# Tuning a nanobody against a DUF1508 protein

The starting nanobody sits along a helix of its target, a DUF1508 domain-containing protein from the Rhizobium/Agrobacterium group. Its CDR2 hydrogen-bonds to target Asp51, while CDR1, CDR3 and framework side chains cover target Leu54, Cys57, Ala58, Val61 and Ile62. Every structure and outcome here comes from prediction, with nothing measured in a lab.

Target: MSSLSGYETHEGLSVRVEIFQIAGTDHWWLEVIDTNGRLTRWDAPFASEKDAYLEFCATVVIEGMREFTQ

Starting nanobody: QVQLQESGGGLVQAGGSLRLSCAASGNLDGPNLMGWYRQAPGKERELVASITNSGSISYADSVKGRFTISRDNAKNTVYLQMNSLKPEDTAVYYCAAIILDDDDDSIVRLGYNAYWGQGTQVTVSS

Computed backbone of the complex, before any changes:
Amino acid sequence: MSSLSGYETHEGLSVRVEIFQIAGTDHWWLEVIDTNGRLTRWDAPFASEKDAYLEFCATVVIEGMREFTQ
Amino acid sequence: QVQLQESGGGLVQAGGSLRLSCAASGNLDGPNLMGWYRQAPGKERELVASITNSGSISYADSVKGRFTISRDNAKNTVYLQMNSLKPEDTAVYYCAAIILDDDDDSIVRLGYNAYWGQGTQVTVSS
Repeated sequence: MSSLSGYETHEGLSVRVEIFQIAGTDHWWLEVIDTNGRLTRWDAPFASEKDAYLEFCATVVIEGMREFTQ
Repeated sequence: QVQLQESGGGLVQAGGSLRLSCAASGNLDGPNLMGWYRQAPGKERELVASITNSGSISYADSVKGRFTISRDNAKNTVYLQMNSLKPEDTAVYYCAAIILDDDDDSIVRLGYNAYWGQGTQVTVSS
């Protein structure tokens, strides 16, 4: 679990961001979990934990936090 | 601090191709993502393609196999090659850059800044 994982609060909404590496791989994965347990998972891995975090940030900026909670 | 200049938009017939460019000026030394986002009339802005300075790439499902994003880190420029264009691809295409504040990330969450270009129109006629 990356140190970039954690709770993120934006637009008055909160989600849990999980950034992790599967053992034996150099690939990082991104999942976002809302307060009701709704899971958003990206289908492709990232080259680094920072790349995964950048994708989360891009999603918040472009689509907003509501993308994760609906 | 970062300025983005798009170019390469225009009018093209369905089945045709266009190549968009976005040059960034200013400091992009930390981990960053540059990408293309589009907005058609009456629709929300959506991801088209993005690429990080370390090479991670994302595409919208609607453009996979038709569009290719690439990046020249020495010029801080991203390119979008758009092939097999459809009328549904008609939109204003915006370049964006998202830059992390590069502090010690083992302990402290990173901040970020986002920058947008002015947009370039792509119109695909049938």

Numbering is sequential along each chain, not an antibody scheme. Mutations are always in the binder, and each variant is built on and compared with the current lead.

## CDR2 and the surrounding helix contacts

S54F+I98L+R109N ranks far worse, with no reliable pose. In the starting binder, Ser54 hydrogen-bonds to target Asp51, Ile98 rests on target Leu54 and Ala58, and Arg109 pairs with target Glu8. The mutations remove a hydroxyl and a charge and reshape a hydrophobic contact, so blame cannot be assigned.

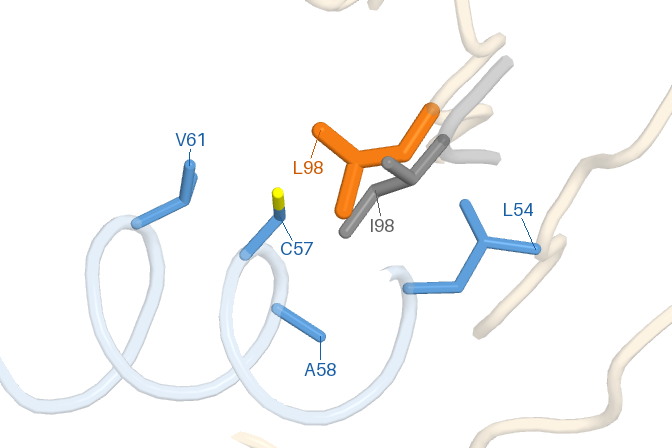
I98L near target Leu54, Cys57, Ala58 and Val61, with the old side chain gray, the new one orange and target residues blue. The close-ups each come from a single predicted structure, whose polar contacts are dashed; the text follows the consensus of the predictions, so the two can differ.

S58T is predicted to bind far better and becomes the current lead. Serine only grazes target Glu55, whereas threonine packs against it, probably because the added methyl fills space while the hydroxyl is retained. The gain comes even though binder Ser54 loses its hydrogen bond to target Asp51.

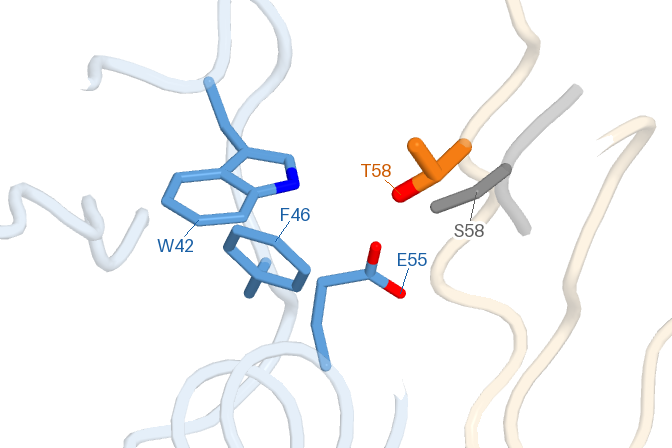
S58T beside target Trp42, Phe46 and Glu55.

With P31L+T52K+S56K, predicted binding is far weaker and no convincing complex emerges. The lead's Pro31 touches target Lys50, and its Thr52 and Ser56 both hydrogen-bond to target Asp51. Lysines might seem good partners for aspartate, but are plausibly too long to replace these close hydroxyls.

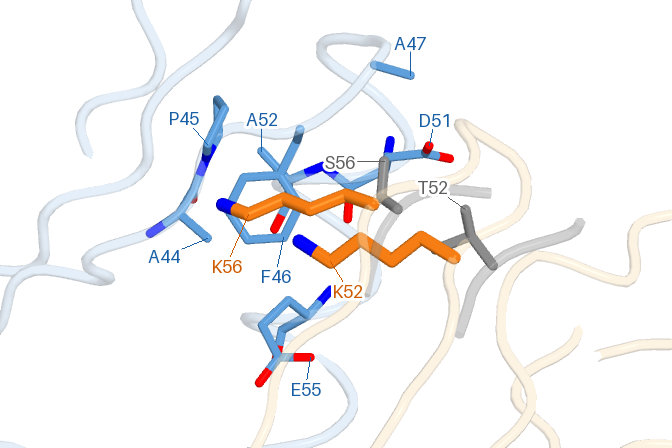
T52K and S56K laid onto the earlier pose, near target Phe46, Ala47 and Asp51.

Y112W ranks worse. Tryptophan covers the same target residues as tyrosine, Cys57 and Val61, and binder Ala114 gains contact with that valine. These contacts do not explain the drop.

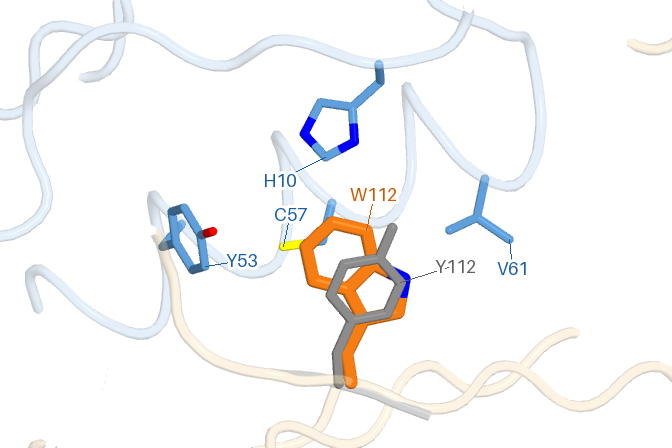
Y112W with target His10, Tyr53, Cys57 and Val61.

L33K+T52H+T58M+L110V is predicted to be highly damaging, leaving the placement uncertain. It puts a charge where binder Leu33 meets target Leu54 and Ala58, replaces the threonines facing target Asp51 and Glu55, and shortens the side chain on target Leu4. Any of these could contribute.

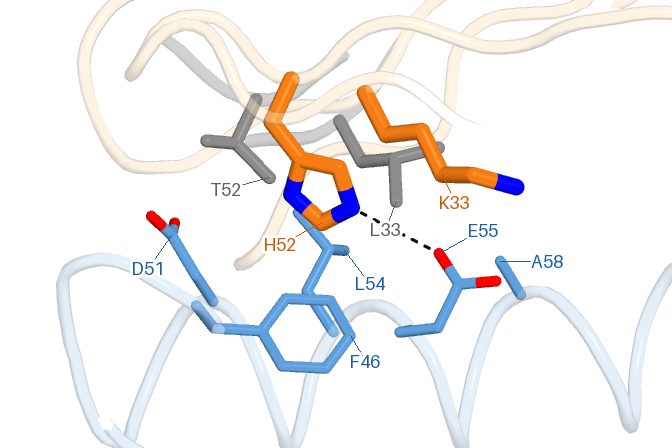
L33K and T52H near target Asp51, Leu54, Glu55 and Ala58.

The modelled interaction gets weaker with S50Y. Tyrosine keeps serine's hydrogen bond to target Glu55 and adds packing. Although some contacts appear elsewhere, binder Leu33, Arg45 and Leu47 lose theirs with target Ala58, Ile62 and Glu63, respectively, suggesting that the rigid ring disturbs the fit.

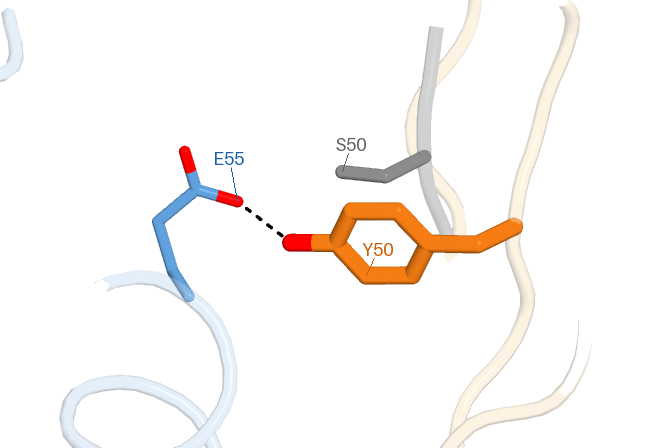
S50Y next to target Glu55.

## CDR3 and the hydrophobic face

L33V+L100Y+A114F ranks far worse and yields no dependable pose. It trims binder Leu33 on target Leu54 and Ala58, enlarges Leu100 against target Lys50, Tyr53 and Leu54, and puts a ring near target Val61. Keeping the patch largely hydrophobic is apparently not enough.

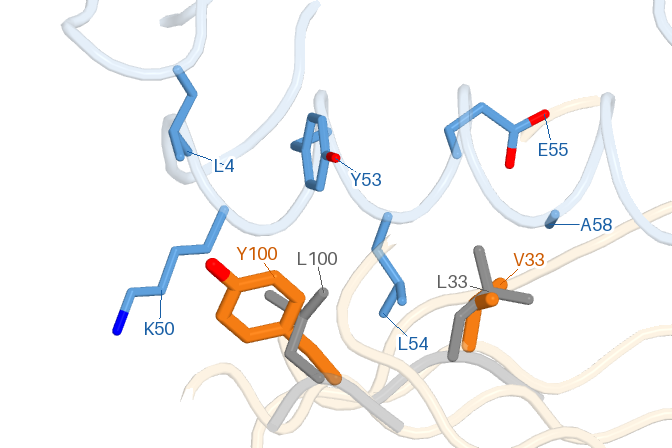
L100Y and L33V near target Lys50, Tyr53, Leu54 and Ala58.

S56M+I98Y+L110H is also predicted to bind far worse, with no settled arrangement. Methionine cannot reproduce the hydrogen bonds from binder Ser56 to target Asp51 and the Ala47 backbone. Rings also replace the aliphatic side chains on target Leu54, Ala58 and Leu4, so the cause is unresolved.

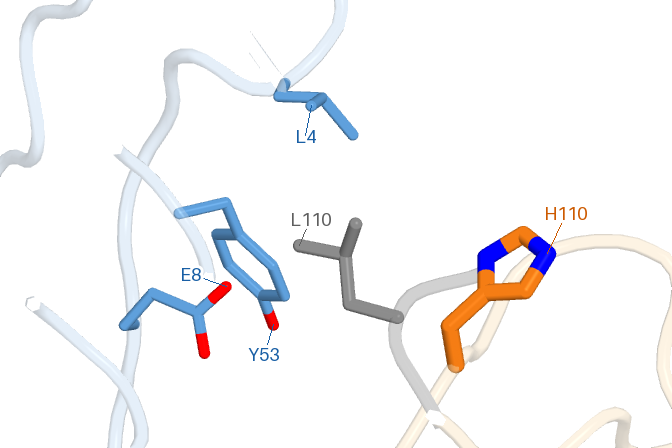
L110H laid onto the earlier pose, near target Leu4, Glu8 and Tyr53.

For L33F+Y112V+A114F, predicted binding is weaker. Binder Phe114 reaches target Val61 and Ile62, but Phe33 gives up target Leu54 and Val112 gives up target Val61. Binder Ser50 also loses its bond to target Glu55. The new packing seems insufficient to cover the losses.

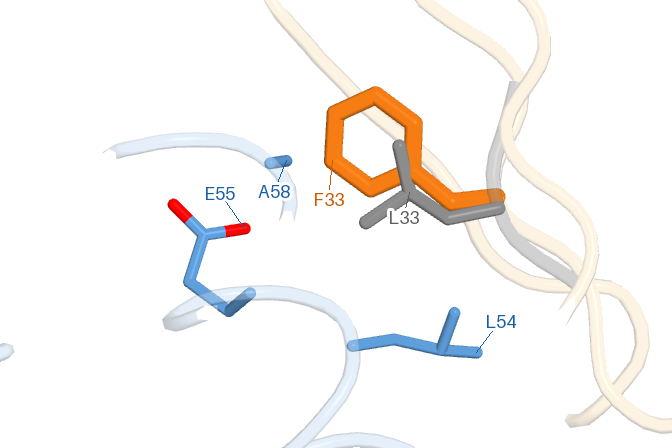
L33F beside target Leu54, Glu55 and Ala58.

R109P is predicted to be tolerated, ranking about level with the current lead, and is not kept. The starting salt bridge to target Glu8 is already absent, and neither arginine nor proline holds a steady contact, which may explain the indifference.

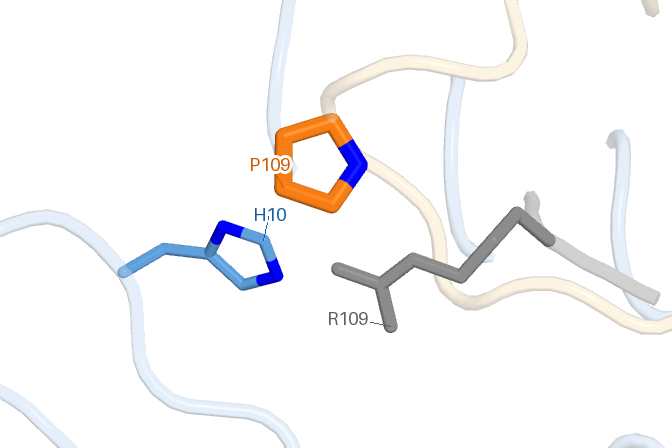
R109P near target His10, with the old binder laid onto the new pose.

I98M+V108T+L110Q+Y112W ranks better and takes over as the current lead. Binder Met98 extends isoleucine's coverage to target Cys57 and Val61. Trp112 keeps tyrosine's contacts and adds target His10, Tyr53, Phe56 and Val60, while Thr108 and Gln110 make no lasting contact. Since Y112W alone ranks worse, the tryptophan's value seems to depend on its neighbours, perhaps through flexible methionine or a rearranged loop.

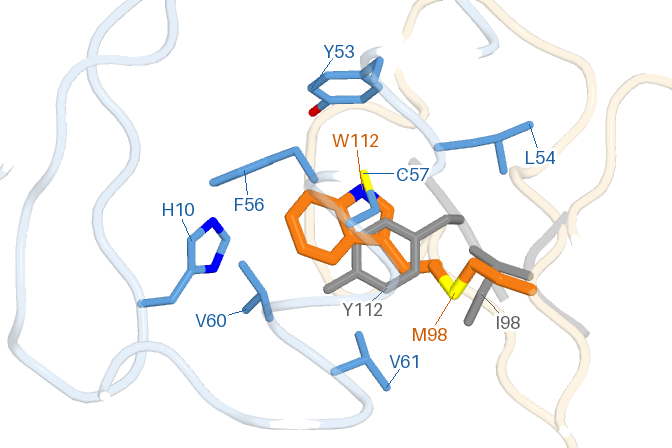
Y112W and I98M against target His10, Tyr53, Leu54, Phe56, Cys57, Val60 and Val61.

P31D+T58N+M98I+W112Y is predicted to bind far worse. Binder Asp31 gains a salt bridge to target Lys50, and Asn58 hydrogen-bonds to target Glu55 but loses target Trp42. Meanwhile, Ile98 leaves target Cys57 and Tyr112 retreats to target Cys57 and Val61. The polar gains apparently cannot offset the reduced packing.

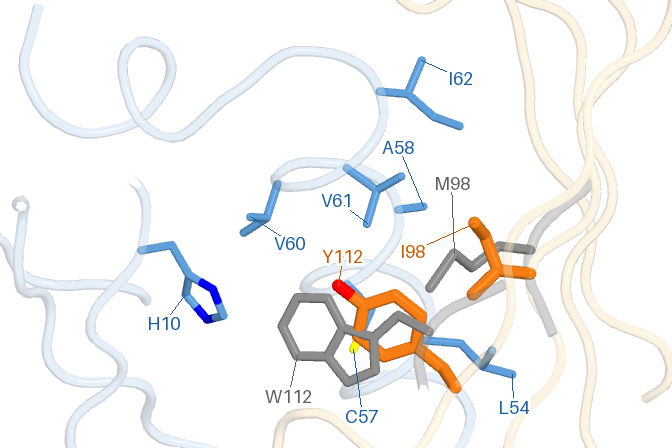
W112Y and M98I near target His10, Leu54, Cys57 and Val61.

With P31D+T58R+I107G+W112F, the modelled interaction gets much weaker and the pose shifts. Binder Asp31 and Arg58 form salt bridges with target Lys50 and Glu55. However, Gly107 loses isoleucine's hold on target Leu4 and Tyr53, and Phe112 covers less than tryptophan. Again, added charge pairs accompany lost packing.

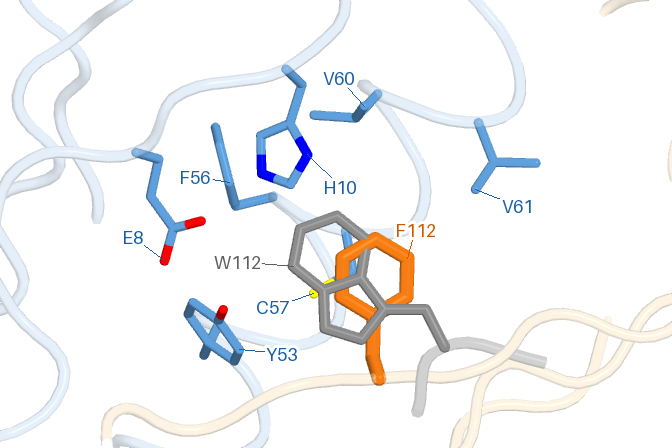
W112F near target His10, Tyr53, Cys57 and Val61.

## Binder position 50 and the flanking loops

P31L+S50R+R109P is predicted to be advantageous and becomes the current lead. Where serine only hydrogen-bonds to target Glu55, binder Arg50 bridges target Glu55 and Glu63, bonds to Thr59 and lies across Ala58. A long, positive side chain suits that acidic stretch. Binder Pro109 now packs against target His10, Cys57 and Val60, while Leu31 has no stable contact. Arginine and proline may both contribute.

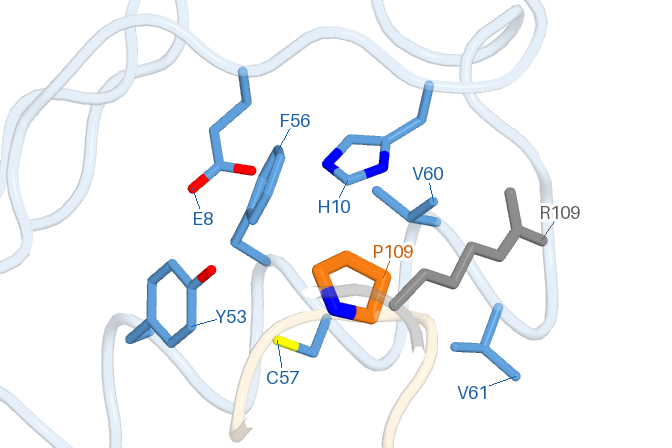
R109P with target His10, Cys57 and Val60.

N32K+L33T+I57V+Q110Y ranks far worse. Binder Lys32 gains packing on target Leu54 as Thr33 nearly loses it, and Val57 stays peripheral. Tyr110 keeps glutamine's hydrogen bond to target His10 and adds packing. Binder Met98 and Ala114 lose target Cys57 and Ile62, respectively, so a looser hydrophobic fit is possible, though the contacts hardly explain so large a fall.

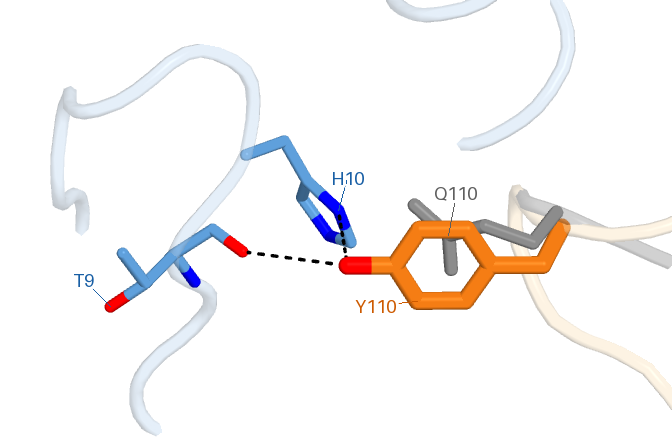
Q110Y beside target Thr9 and His10.

R50Y alone makes predicted binding far weaker. Tyrosine hydrogen-bonds to target Glu55 but forfeits arginine's salt bridges and its contacts with target Ala58 and Thr59. The pose moves, bringing binder Glu44 near the like-charged target Glu63 and pulling binder Ser56 off target Phe46 and Ala47. Arginine appears to hold this region in register.

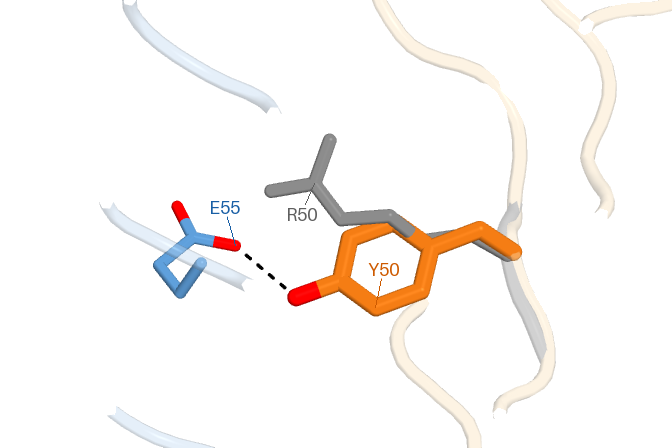
R50Y near target Glu55, with the old binder laid onto the new pose.

R50S+M98I+T108F is predicted to be severely damaging, and no trustworthy pose remains. It removes the arginine network, replaces the methionine spanning target Cys57 to Ile62, and adds bulk near target Tyr53. Binder Ser50 and Ile98 both occur in earlier leads, so the cost may reflect the changed loop or the new phenylalanine.

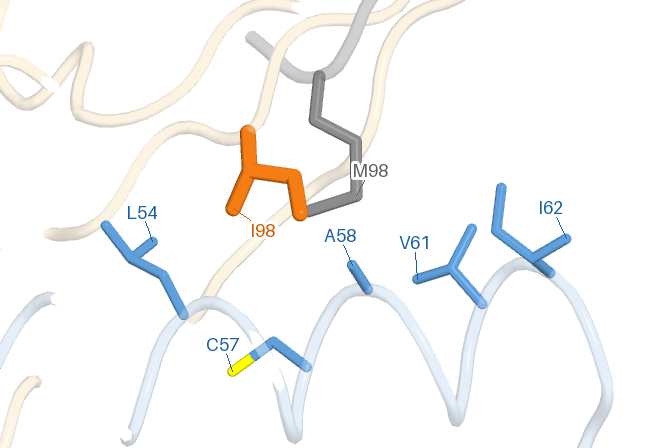
M98I near target Leu54, Cys57, Ala58, Val61 and Ile62.

R50S+T52Y+S54K+S56M ranks far worse, again without a credible pose. Besides losing the arginine, it puts larger side chains in place of the small hydroxyl residues around target Asp51. That plausibly disrupts CDR2's hold on the acidic side of the helix.

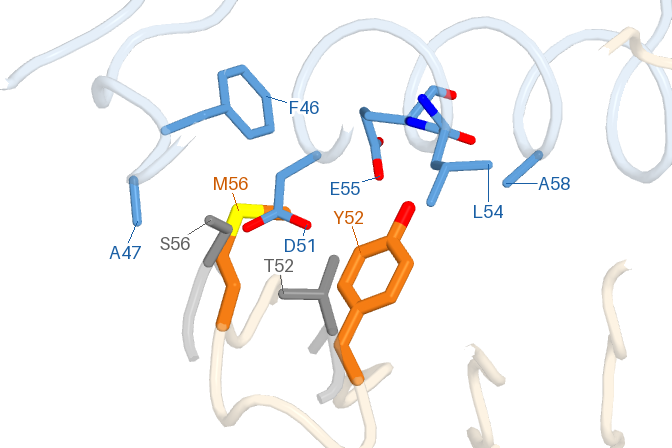
T52Y and S56M near target Phe46, Ala47, Asp51 and Leu54.

## What this target wants

The best design overall carries P31L+S50R+S58T+I98M+V108T+R109P+L110Q+Y112W and is predicted to bind far better than the start.

Final nanobody: QVQLQESGGGLVQAGGSLRLSCAASGNLDGLNLMGWYRQAPGKERELVARITNSGSITYADSVKGRFTISRDNAKNTVYLQMNSLKPEDTAVYYCAAMILDDDDDSITPQGWNAYWGQGTQVTVSS

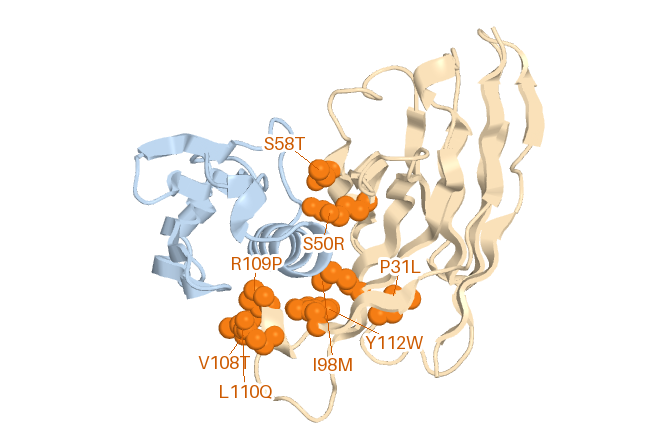
The final complex, with the target pale blue, the binder pale orange and side chains that differ from the start as orange spheres.

On the acidic side, the predictions favor binder Arg50 between target Glu55 and Glu63, Thr58 against target Trp42 and Glu55, and small hydroxyl residues at binder positions 52 and 56 for target Asp51. Single mutations support Thr58 over serine and Arg50 over tyrosine, while the case for Thr52 and Ser56 rests on combined changes.

On the hydrophobic face, they favor binder Leu33 on target Leu54, flexible Met98 along target Cys57 to Ile62, and Pro109 and Trp112 near target Cys57, with framework Tyr37 and Trp116 covering target Ile62. The CDR3 changes are best treated as a set, since neither Pro109 nor Trp112 helps when tried alone.

The predictions argue against tyrosine at binder position 50, bulky residues around target Asp51, and trading broad packing for extra salt bridges.